Shaping an antibody against an EthD domain

A proline on a helix of the target, an EthD domain-containing protein from Actinomycetes, rests against the second heavy-chain binding loop (CDR-H2) of an antibody Fv. All structures and binding effects here are model predictions, not experimental findings.

Target: MSEPNSAKPGVFLVRAEVRDDLRDDFDHWYETDHLPLVIKTLGATSGRRYWSVTNPGVHFAEYEFDDLDSLVEVVGSPRLQPLLDEFDSRWPDGVVRTREILEAAGAGR

Starting antibody: VH: QVQLQESGPGLVAPSQSLSITCTVSGFSLTDYDVNWVRQPPGKGLEWLGMIDTEGDAAYNSALKSRLSISKDNSKSQVFLKMNSLHTDDTARYYCARLVKRAYDYWGQGTTLTVSS VL: DIVLTQSPASLSASVGETVTITCRASGNVNKYFAWYQQKQGKSPQLLVYSATSLADGVPSRFSGSGSGTQYSLKINSLQPEDFGSYYCQHSIMQPPTFGGGTKLEIK

Predicted starting complex, target first:
Amino acid sequence: MSEPNSAKPGVFLVRAEVRDDLRDDFDHWYETDHLPLVIKTLGATSGRRYWSVTNPGVHFAEYEFDDLDSLVEVVGSPRLQPLLDEFDSRWPDGVVRTREILEAAGAGR
Amino acid sequence: QVQLQESGPGLVAPSQSLSITCTVSGFSLTDYDVNWVRQPPGKGLEWLGMIDTEGDAAYNSALKSRLSISKDNSKSQVFLKMNSLHTDDTARYYCARLVKRAYDYWGQGTTLTVSS
Amino acid sequence: DIVLTQSPASLSASVGETVTITCRASGNVNKYFAWYQQKQGKSPQLLVYSATSLADGVPSRFSGSGSGTQYSLKINSLQPEDFGSYYCQHSIMQPPTFGGGTKLEIK
């Protein structure tokens, strides 16, 4: 391992604000189609999804990677493009999302 | 020894299409990704997109509807196509080799002027 | 998109001086960061990658530093060939973006 930061786990975090009338379809599609597709396409070690309780209509997906460099490499590559295209084609309006790259900083007991 | 060289039409009318060819030597397109970057006169740099070793492309989302990037490994050529040109597409267009998430070699660039 | 704010926009200095150019990112870029030099009428040339690593052939008077959202390029003992424009760039996510540039001129 050539860089200490590159050895730390990373998380790709996707936040989506989903219009109320789309929520049930978005929830089903994400569970059955999108989550597995993202994990496979980007090579994530796992993925989890959440609906925000305090901000209704806000969805989070987090995808874990063994190290930050691998995450940065793959989301900066063309592998991300088909996922963006599929998302934008399926949800042309009514869903607004942001993305974040997180580095592991520690864990509590 | 590593060299990239862009060639394009120079002057194009609005609403027309652009095709620029990047010819590379000293390395194989199966080993390195190539990126496209443009620079309007007197201004900064803007990433347009890239093509990886497998031939898959990624694009600046603001321009994606008008861009297409492809390559021919056997000819050592990468192609940039842009449709529906505007006058603010006037810029110098570069191709560059990606190594360690930076561009270690650039072509000299080719100037595109979009004018009626 | 992550926006890079580069300062100063222009800088006048004499041969032999030391100058520092800074770049602030709107989000953490975690050292996925590069610096380029562009001389008048030429293409950009890589100076620094990974925030601190000098590209091959770059004189040791150039150095990069920084972490998180704040990055700097330092040029010790300016030489006549160092005058030109400098651009910072992040590569942590799509799209990679560049700073607005710093024009370094002879005083």

H: and L: mark the antibody's heavy and light chains, target residues have no prefix, and numbering is sequential along each chain. Initially, CDR-H2 covers that proline, Pro78, while CDR-H3 and CDR-L1 meet the helix bearing Leu68, Asp69, Val72 and Glu73. Each variant is compared with its parent, the best design so far.

L:Thr52 has no stable target contact, and L:Gln94 grazes Val75, Gly76, Ser77 and Gln81. Is complex formation favoured by changing L:threonine 52 to serine and L:glutamine 94 to arginine?

Result: Predicted formation is about the same, so the parent stays. L:Arg94 lies against Gly76 and hydrogen-bonds to Gln81 and the Ser77 backbone, without evident benefit.

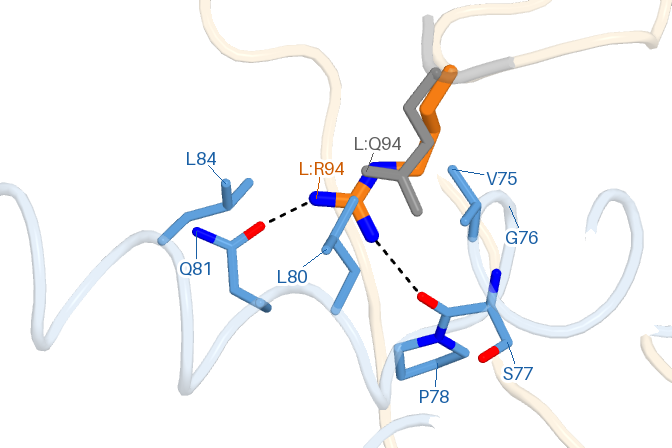
L:glutamine 94 (gray) to arginine (orange), with target residues including Gly76, Ser77 and Gln81 in blue. Dashes in these pictures mark polar contacts in a single prediction; the text follows the consensus of the predictions, so the two can differ.

H:Arg101, in CDR-H3, rests on Val72, salt-bridges Glu73 and hydrogen-bonds to the Asp69 backbone. Is H:arginine 101 to histidine a gain, loss or wash?

Result: A predicted wash. Histidine lies against the same residues and hydrogen-bonds to Asp69, perhaps offsetting the lost salt bridge.

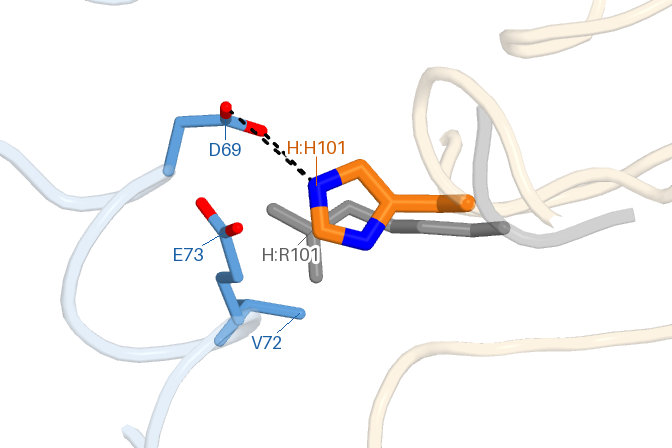
H:arginine 101 to histidine, beside Asp69, Val72 and Glu73.

Does L:threonine 52 to serine alone, off the interface in CDR-L2, tighten the hold?

Result: Seemingly not; the modelled grip stays similar. Serine also stays clear of the target, though some light-chain contacts shift elsewhere.

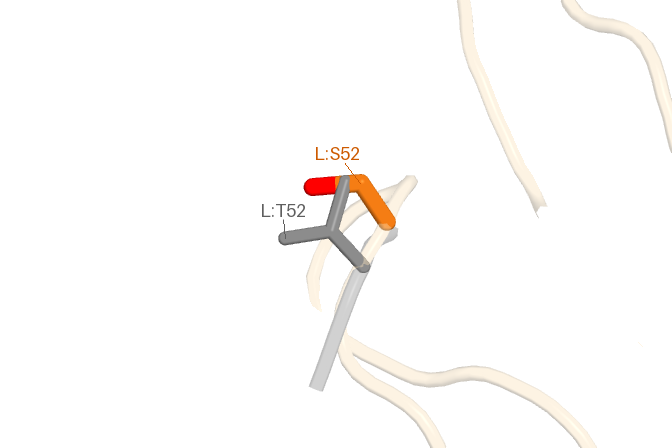
L:threonine 52 to serine, with no target residue nearby.

L:Asn30, in CDR-L1, only brushes Leu68 and Glu103. Is complex formation favoured or disfavoured by L:asparagine 30 to lysine?

Result: Favoured in the prediction, and this becomes the parent. Lysine's long stem lies on Leu68 and its charged tip pairs with Glu103, so reach and charge probably both help. L:Lys31 also gains a salt bridge to Asp69, while L:Tyr32 stops packing there.

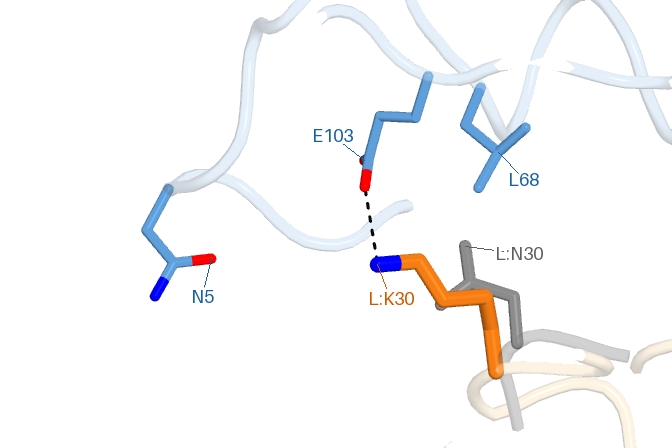
L:asparagine 30 to lysine, beside Leu68 and Glu103.

H:Arg101 now touches Val72 and pairs with Glu73. Quick check on H:arginine 101 to tyrosine: gain, loss or wash?

Result: A computed wash. Tyrosine keeps the Val72 contact, and L:Gln94 gains hydrogen bonds to the Val75 and Gly76 backbone. The salt bridge appears replaceable.

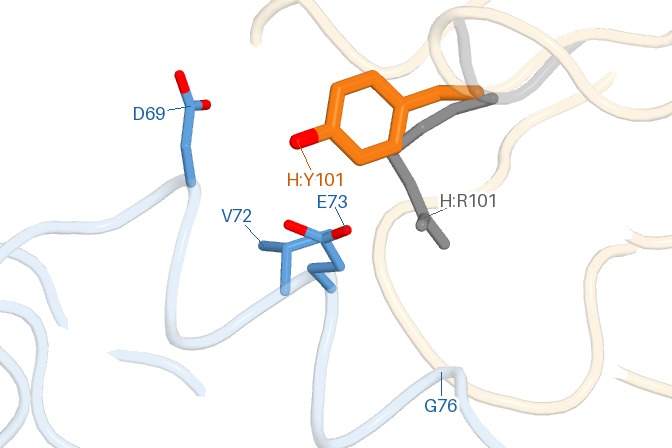
H:arginine 101 to tyrosine, near Val72 and Glu73.

H:Ala57, in CDR-H2, skims Pro78 and Gln81, while L:Lys30 engages Leu68 and Glu103. Does changing H:alanine 57 to tryptophan and L:lysine 30 to arginine tighten the hold?

Result: Seemingly not; the predicted grip loosens. Tryptophan hardly reaches the target, though its neighbours gain contacts with Gln81 and Asp85. Arginine keeps the Glu103 bridge but loses the Leu68 packing. That may be the cost, but either change could be responsible.

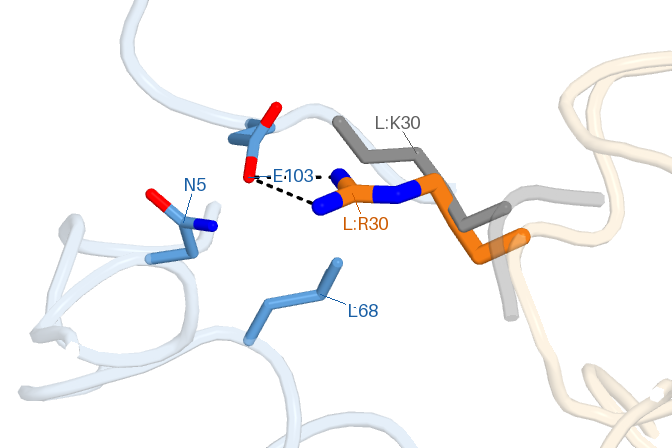
L:lysine 30 to arginine, beside Leu68 and Glu103.

Is complex formation favoured or disfavoured by H:arginine 101 to leucine, replacing the partner of Val72 and Glu73?

Result: Neither, in the model. Leucine only grazes both, while L:Tyr32 and L:Gln94 gain hydrogen bonds to the target backbone and may compensate.

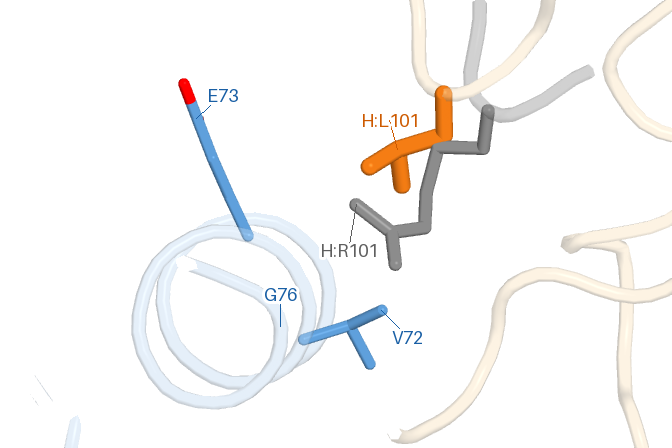
H:arginine 101 to leucine, near Val72, Glu73 and Gly76.

L:Tyr32 covers Leu68 and Val72 and hydrogen-bonds to Asp69; L:Ile92, in CDR-L3, brushes Val72 and Ile101. Is L:tyrosine 32 to lysine with L:isoleucine 92 to methionine a gain, loss or wash?

Result: A large predicted loss. Methionine settles against Val72 and Ile101, but lysine scarcely reaches the helix, and the bridge from L:Lys31 to Asp69 disappears. Removing the ring from a hydrophobic patch is a plausible cause, though the changes are not separated.

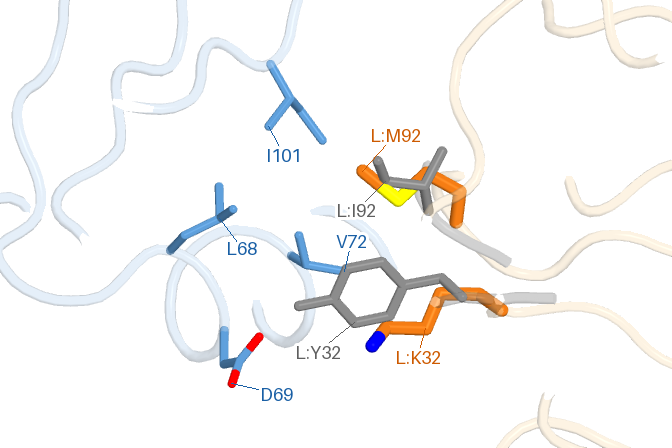
L:tyrosine 32 to lysine and L:isoleucine 92 to methionine, with Leu68, Asp69, Val72 and Ile101.

H:Asp56 touches Pro78, and L:Tyr32 meets Leu68, Asp69 and Val72. Does changing H:aspartate 56 to asparagine and L:tyrosine 32 to arginine tighten the hold?

Result: Seemingly not; the computed grip is far weaker. No reliable bound structure emerges, so contacts cannot explain why.

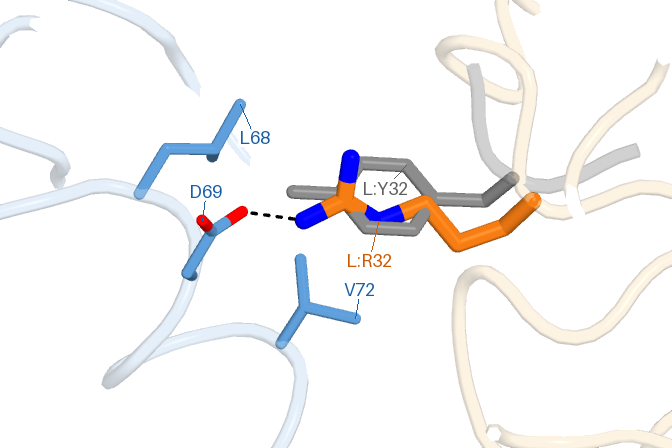
L:tyrosine 32 to arginine, with Leu68, Asp69 and Val72.

H:Asp52 also sits against Pro78. Is complex formation favoured or disfavoured by H:aspartate 52 to proline?

Result: Strongly disfavoured in the prediction, with the antibody's placement left uncertain. Proline restricts the backbone and removes an amide hydrogen, which may distort CDR-H2.

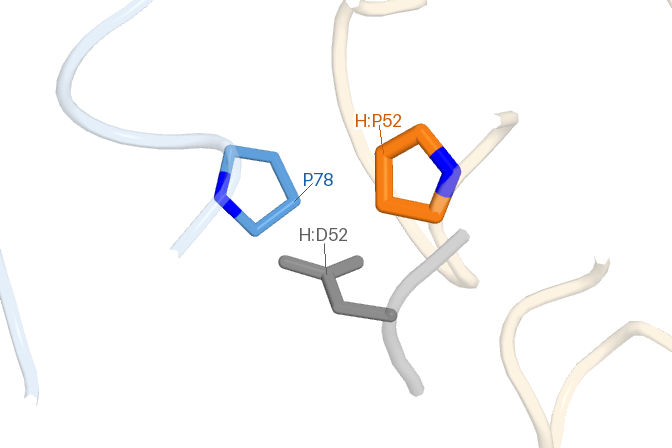
H:aspartate 52 to proline, beside Pro78.

Quick check on H:aspartate 56 to asparagine alone, at its contact with Pro78: gain, loss or wash?

Result: A predicted wash, although asparagine touches Pro78 more lightly. This points to L:Arg32 as the likely source of the earlier pair's large loss.

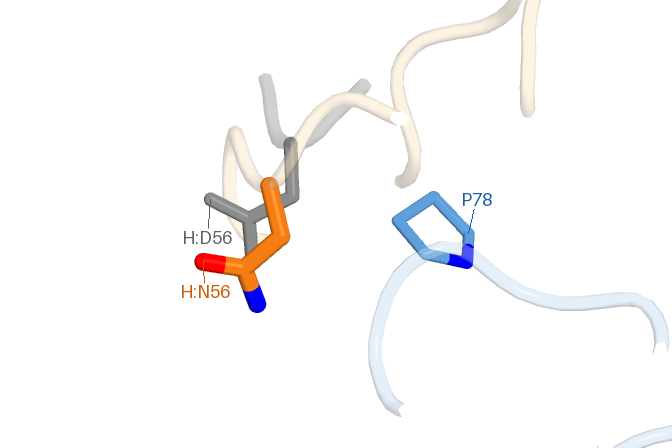
H:aspartate 56 to asparagine, beside Pro78.

L:Ser91, in CDR-L3, just reaches Val72. Does L:serine 91 to histidine tighten the hold?

Result: Seemingly not; the modelled grip loosens. Histidine only skims Val72 and Gly76, and H:Arg101 loses its packing against Val72. The ring may be too bulky here.

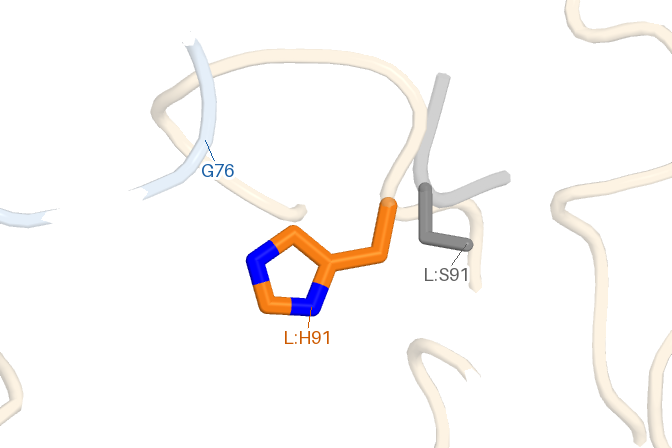
L:serine 91 to histidine, near Gly76.

L:Ile92 lightly touches Val72 and Ile101. Is complex formation favoured or disfavoured by L:isoleucine 92 to threonine?

Result: Disfavoured, by prediction. Threonine grazes those residues and Val75, and CDR-H3 gains contact with the target's Met1. The contacts leave the loss unexplained, though a polar group may suit these hydrophobic neighbours poorly.

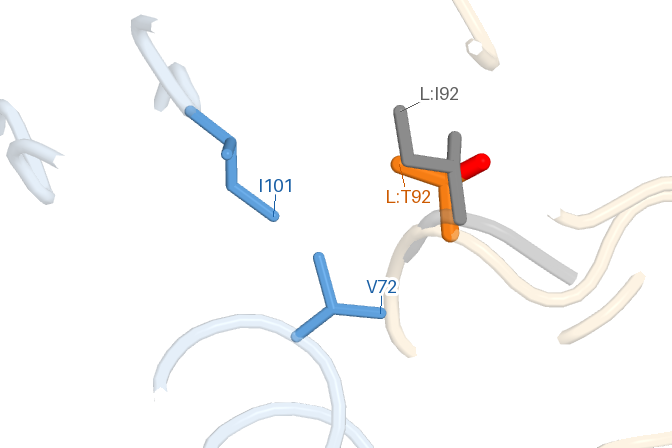
L:isoleucine 92 to threonine, near Val72 and Ile101.

L:Tyr32 rests on Leu68 and Val72 and hydrogen-bonds to Asp69. Is L:tyrosine 32 to tryptophan a gain, loss or wash?

Result: A predicted gain, and the new parent. Tryptophan spans Leu68, Asp69 and Val72. Its broader ring probably outweighs losing the hydrogen bond and the packing of H:Arg101 against Val72.

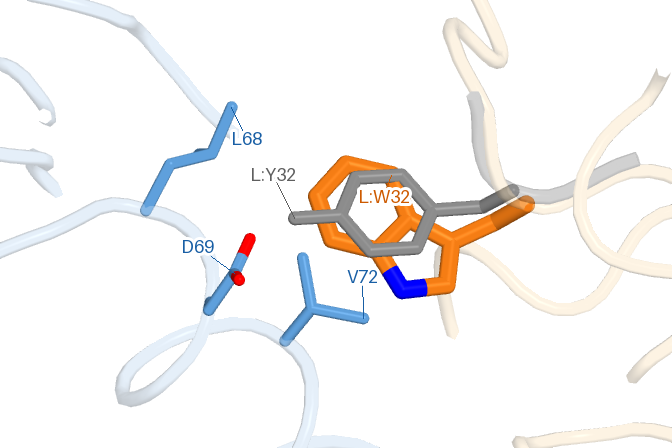
L:tyrosine 32 to tryptophan, with Leu68, Asp69 and Val72.

H:Ala58, in CDR-H2, touches Pro78; H:Ala102, in CDR-H3, makes no lasting contact. Does changing H:alanine 58 to leucine and H:alanine 102 to serine tighten the hold?

Result: Seemingly yes, in the model, and both changes enter the parent. Leucine extends across Gly76, Ser77, Pro78 and Gln81, while serine stays off the target. Wider packing is a plausible reason, but neither change is tested alone.

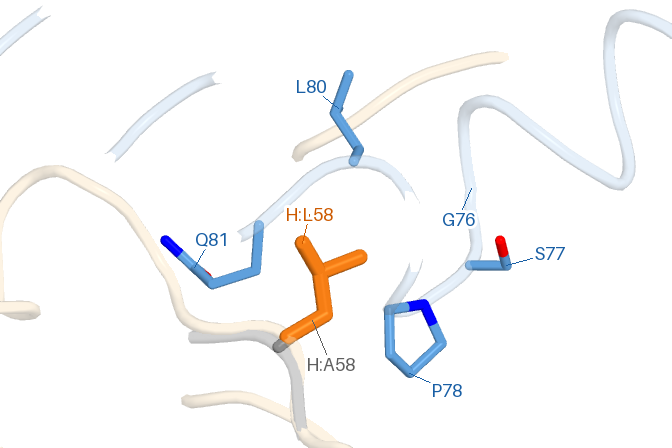
H:alanine 58 to leucine, with Gly76, Ser77, Pro78 and Gln81.

The adjacent H:Tyr59 leans on Gln81 and hydrogen-bonds to it through its own backbone. Is complex formation favoured or disfavoured by H:tyrosine 59 to glycine?

Result: Disfavoured, as computed. The hydrogen bond survives, but Gln81 loses packing from this position and H:Lys64, and H:Leu58 leaves Gly76. The ring probably supports its neighbours as well as touching the target.

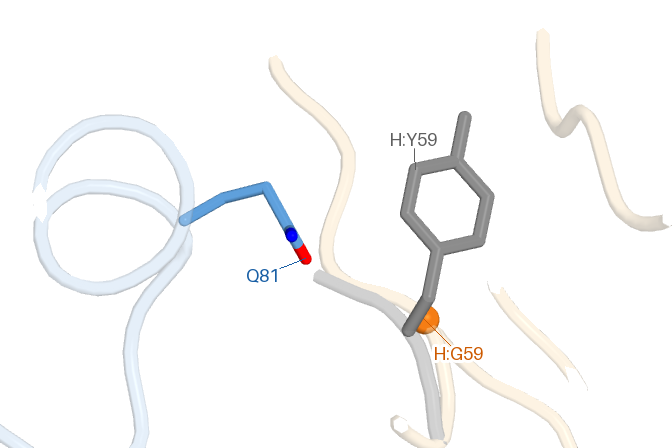
H:tyrosine 59 to glycine, beside Gln81.

L:Thr52 still lies off the interface. In this parent, is L:threonine 52 to serine a gain, loss or wash?

Result: A predicted wash, so threonine stays. Serine again makes no stable contact.

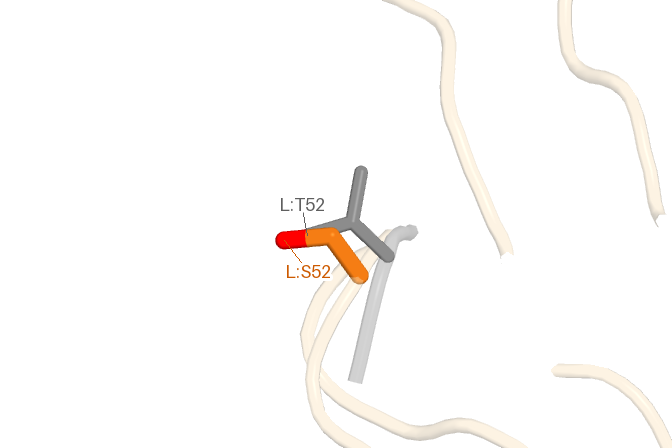
L:threonine 52 to serine, with no target residue in view.

The best design carries L:Lys30, L:Trp32, H:Leu58 and H:Ser102. It has a confidently modelled interface and is predicted to bind far better than the start.

Final antibody: VH: QVQLQESGPGLVAPSQSLSITCTVSGFSLTDYDVNWVRQPPGKGLEWLGMIDTEGDALYNSALKSRLSISKDNSKSQVFLKMNSLHTDDTARYYCARLVKRSYDYWGQGTTLTVSS VL: DIVLTQSPASLSASVGETVTITCRASGNVKKWFAWYQQKQGKSPQLLVYSATSLADGVPSRFSGSGSGTQYSLKINSLQPEDFGSYYCQHSIMQPPTFGGGTKLEIK

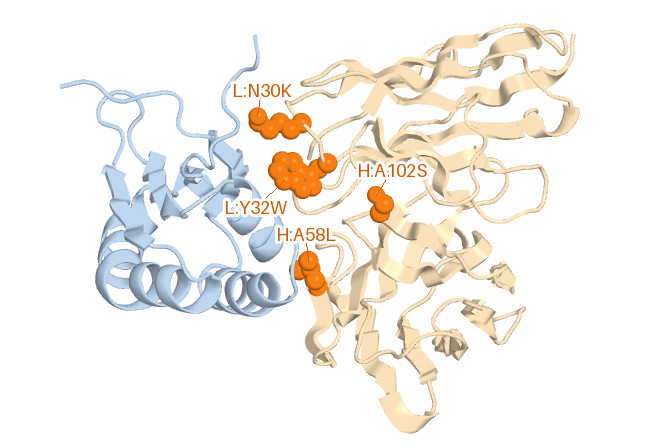
The final complex, with the target pale blue, the antibody pale orange and changed side chains as orange spheres.

On this target, the predictions favour a broad aromatic ring at L:32 over Leu68 and Val72, with lysines at L:30 and L:31 pairing with Glu103 and Asp69. Hydrophobic L:Ile92 and L:Met93 meet Val72 and Ile101, respectively. Around Pro78 and Gln81, the favoured design keeps H:Met50, H:Asp52 and H:Tyr59 and carries leucine at H:58, while the framework's H:Lys64 pairs with Asp85. H:101 tolerates histidine, tyrosine or leucine, and H:56 tolerates asparagine.

The predictions argue against proline at H:52, glycine at H:59, histidine at L:91 and threonine at L:92. On the evidence of paired changes, they also argue against trading the ring at L:32 for a positive charge, even with acidic Asp69 beside it.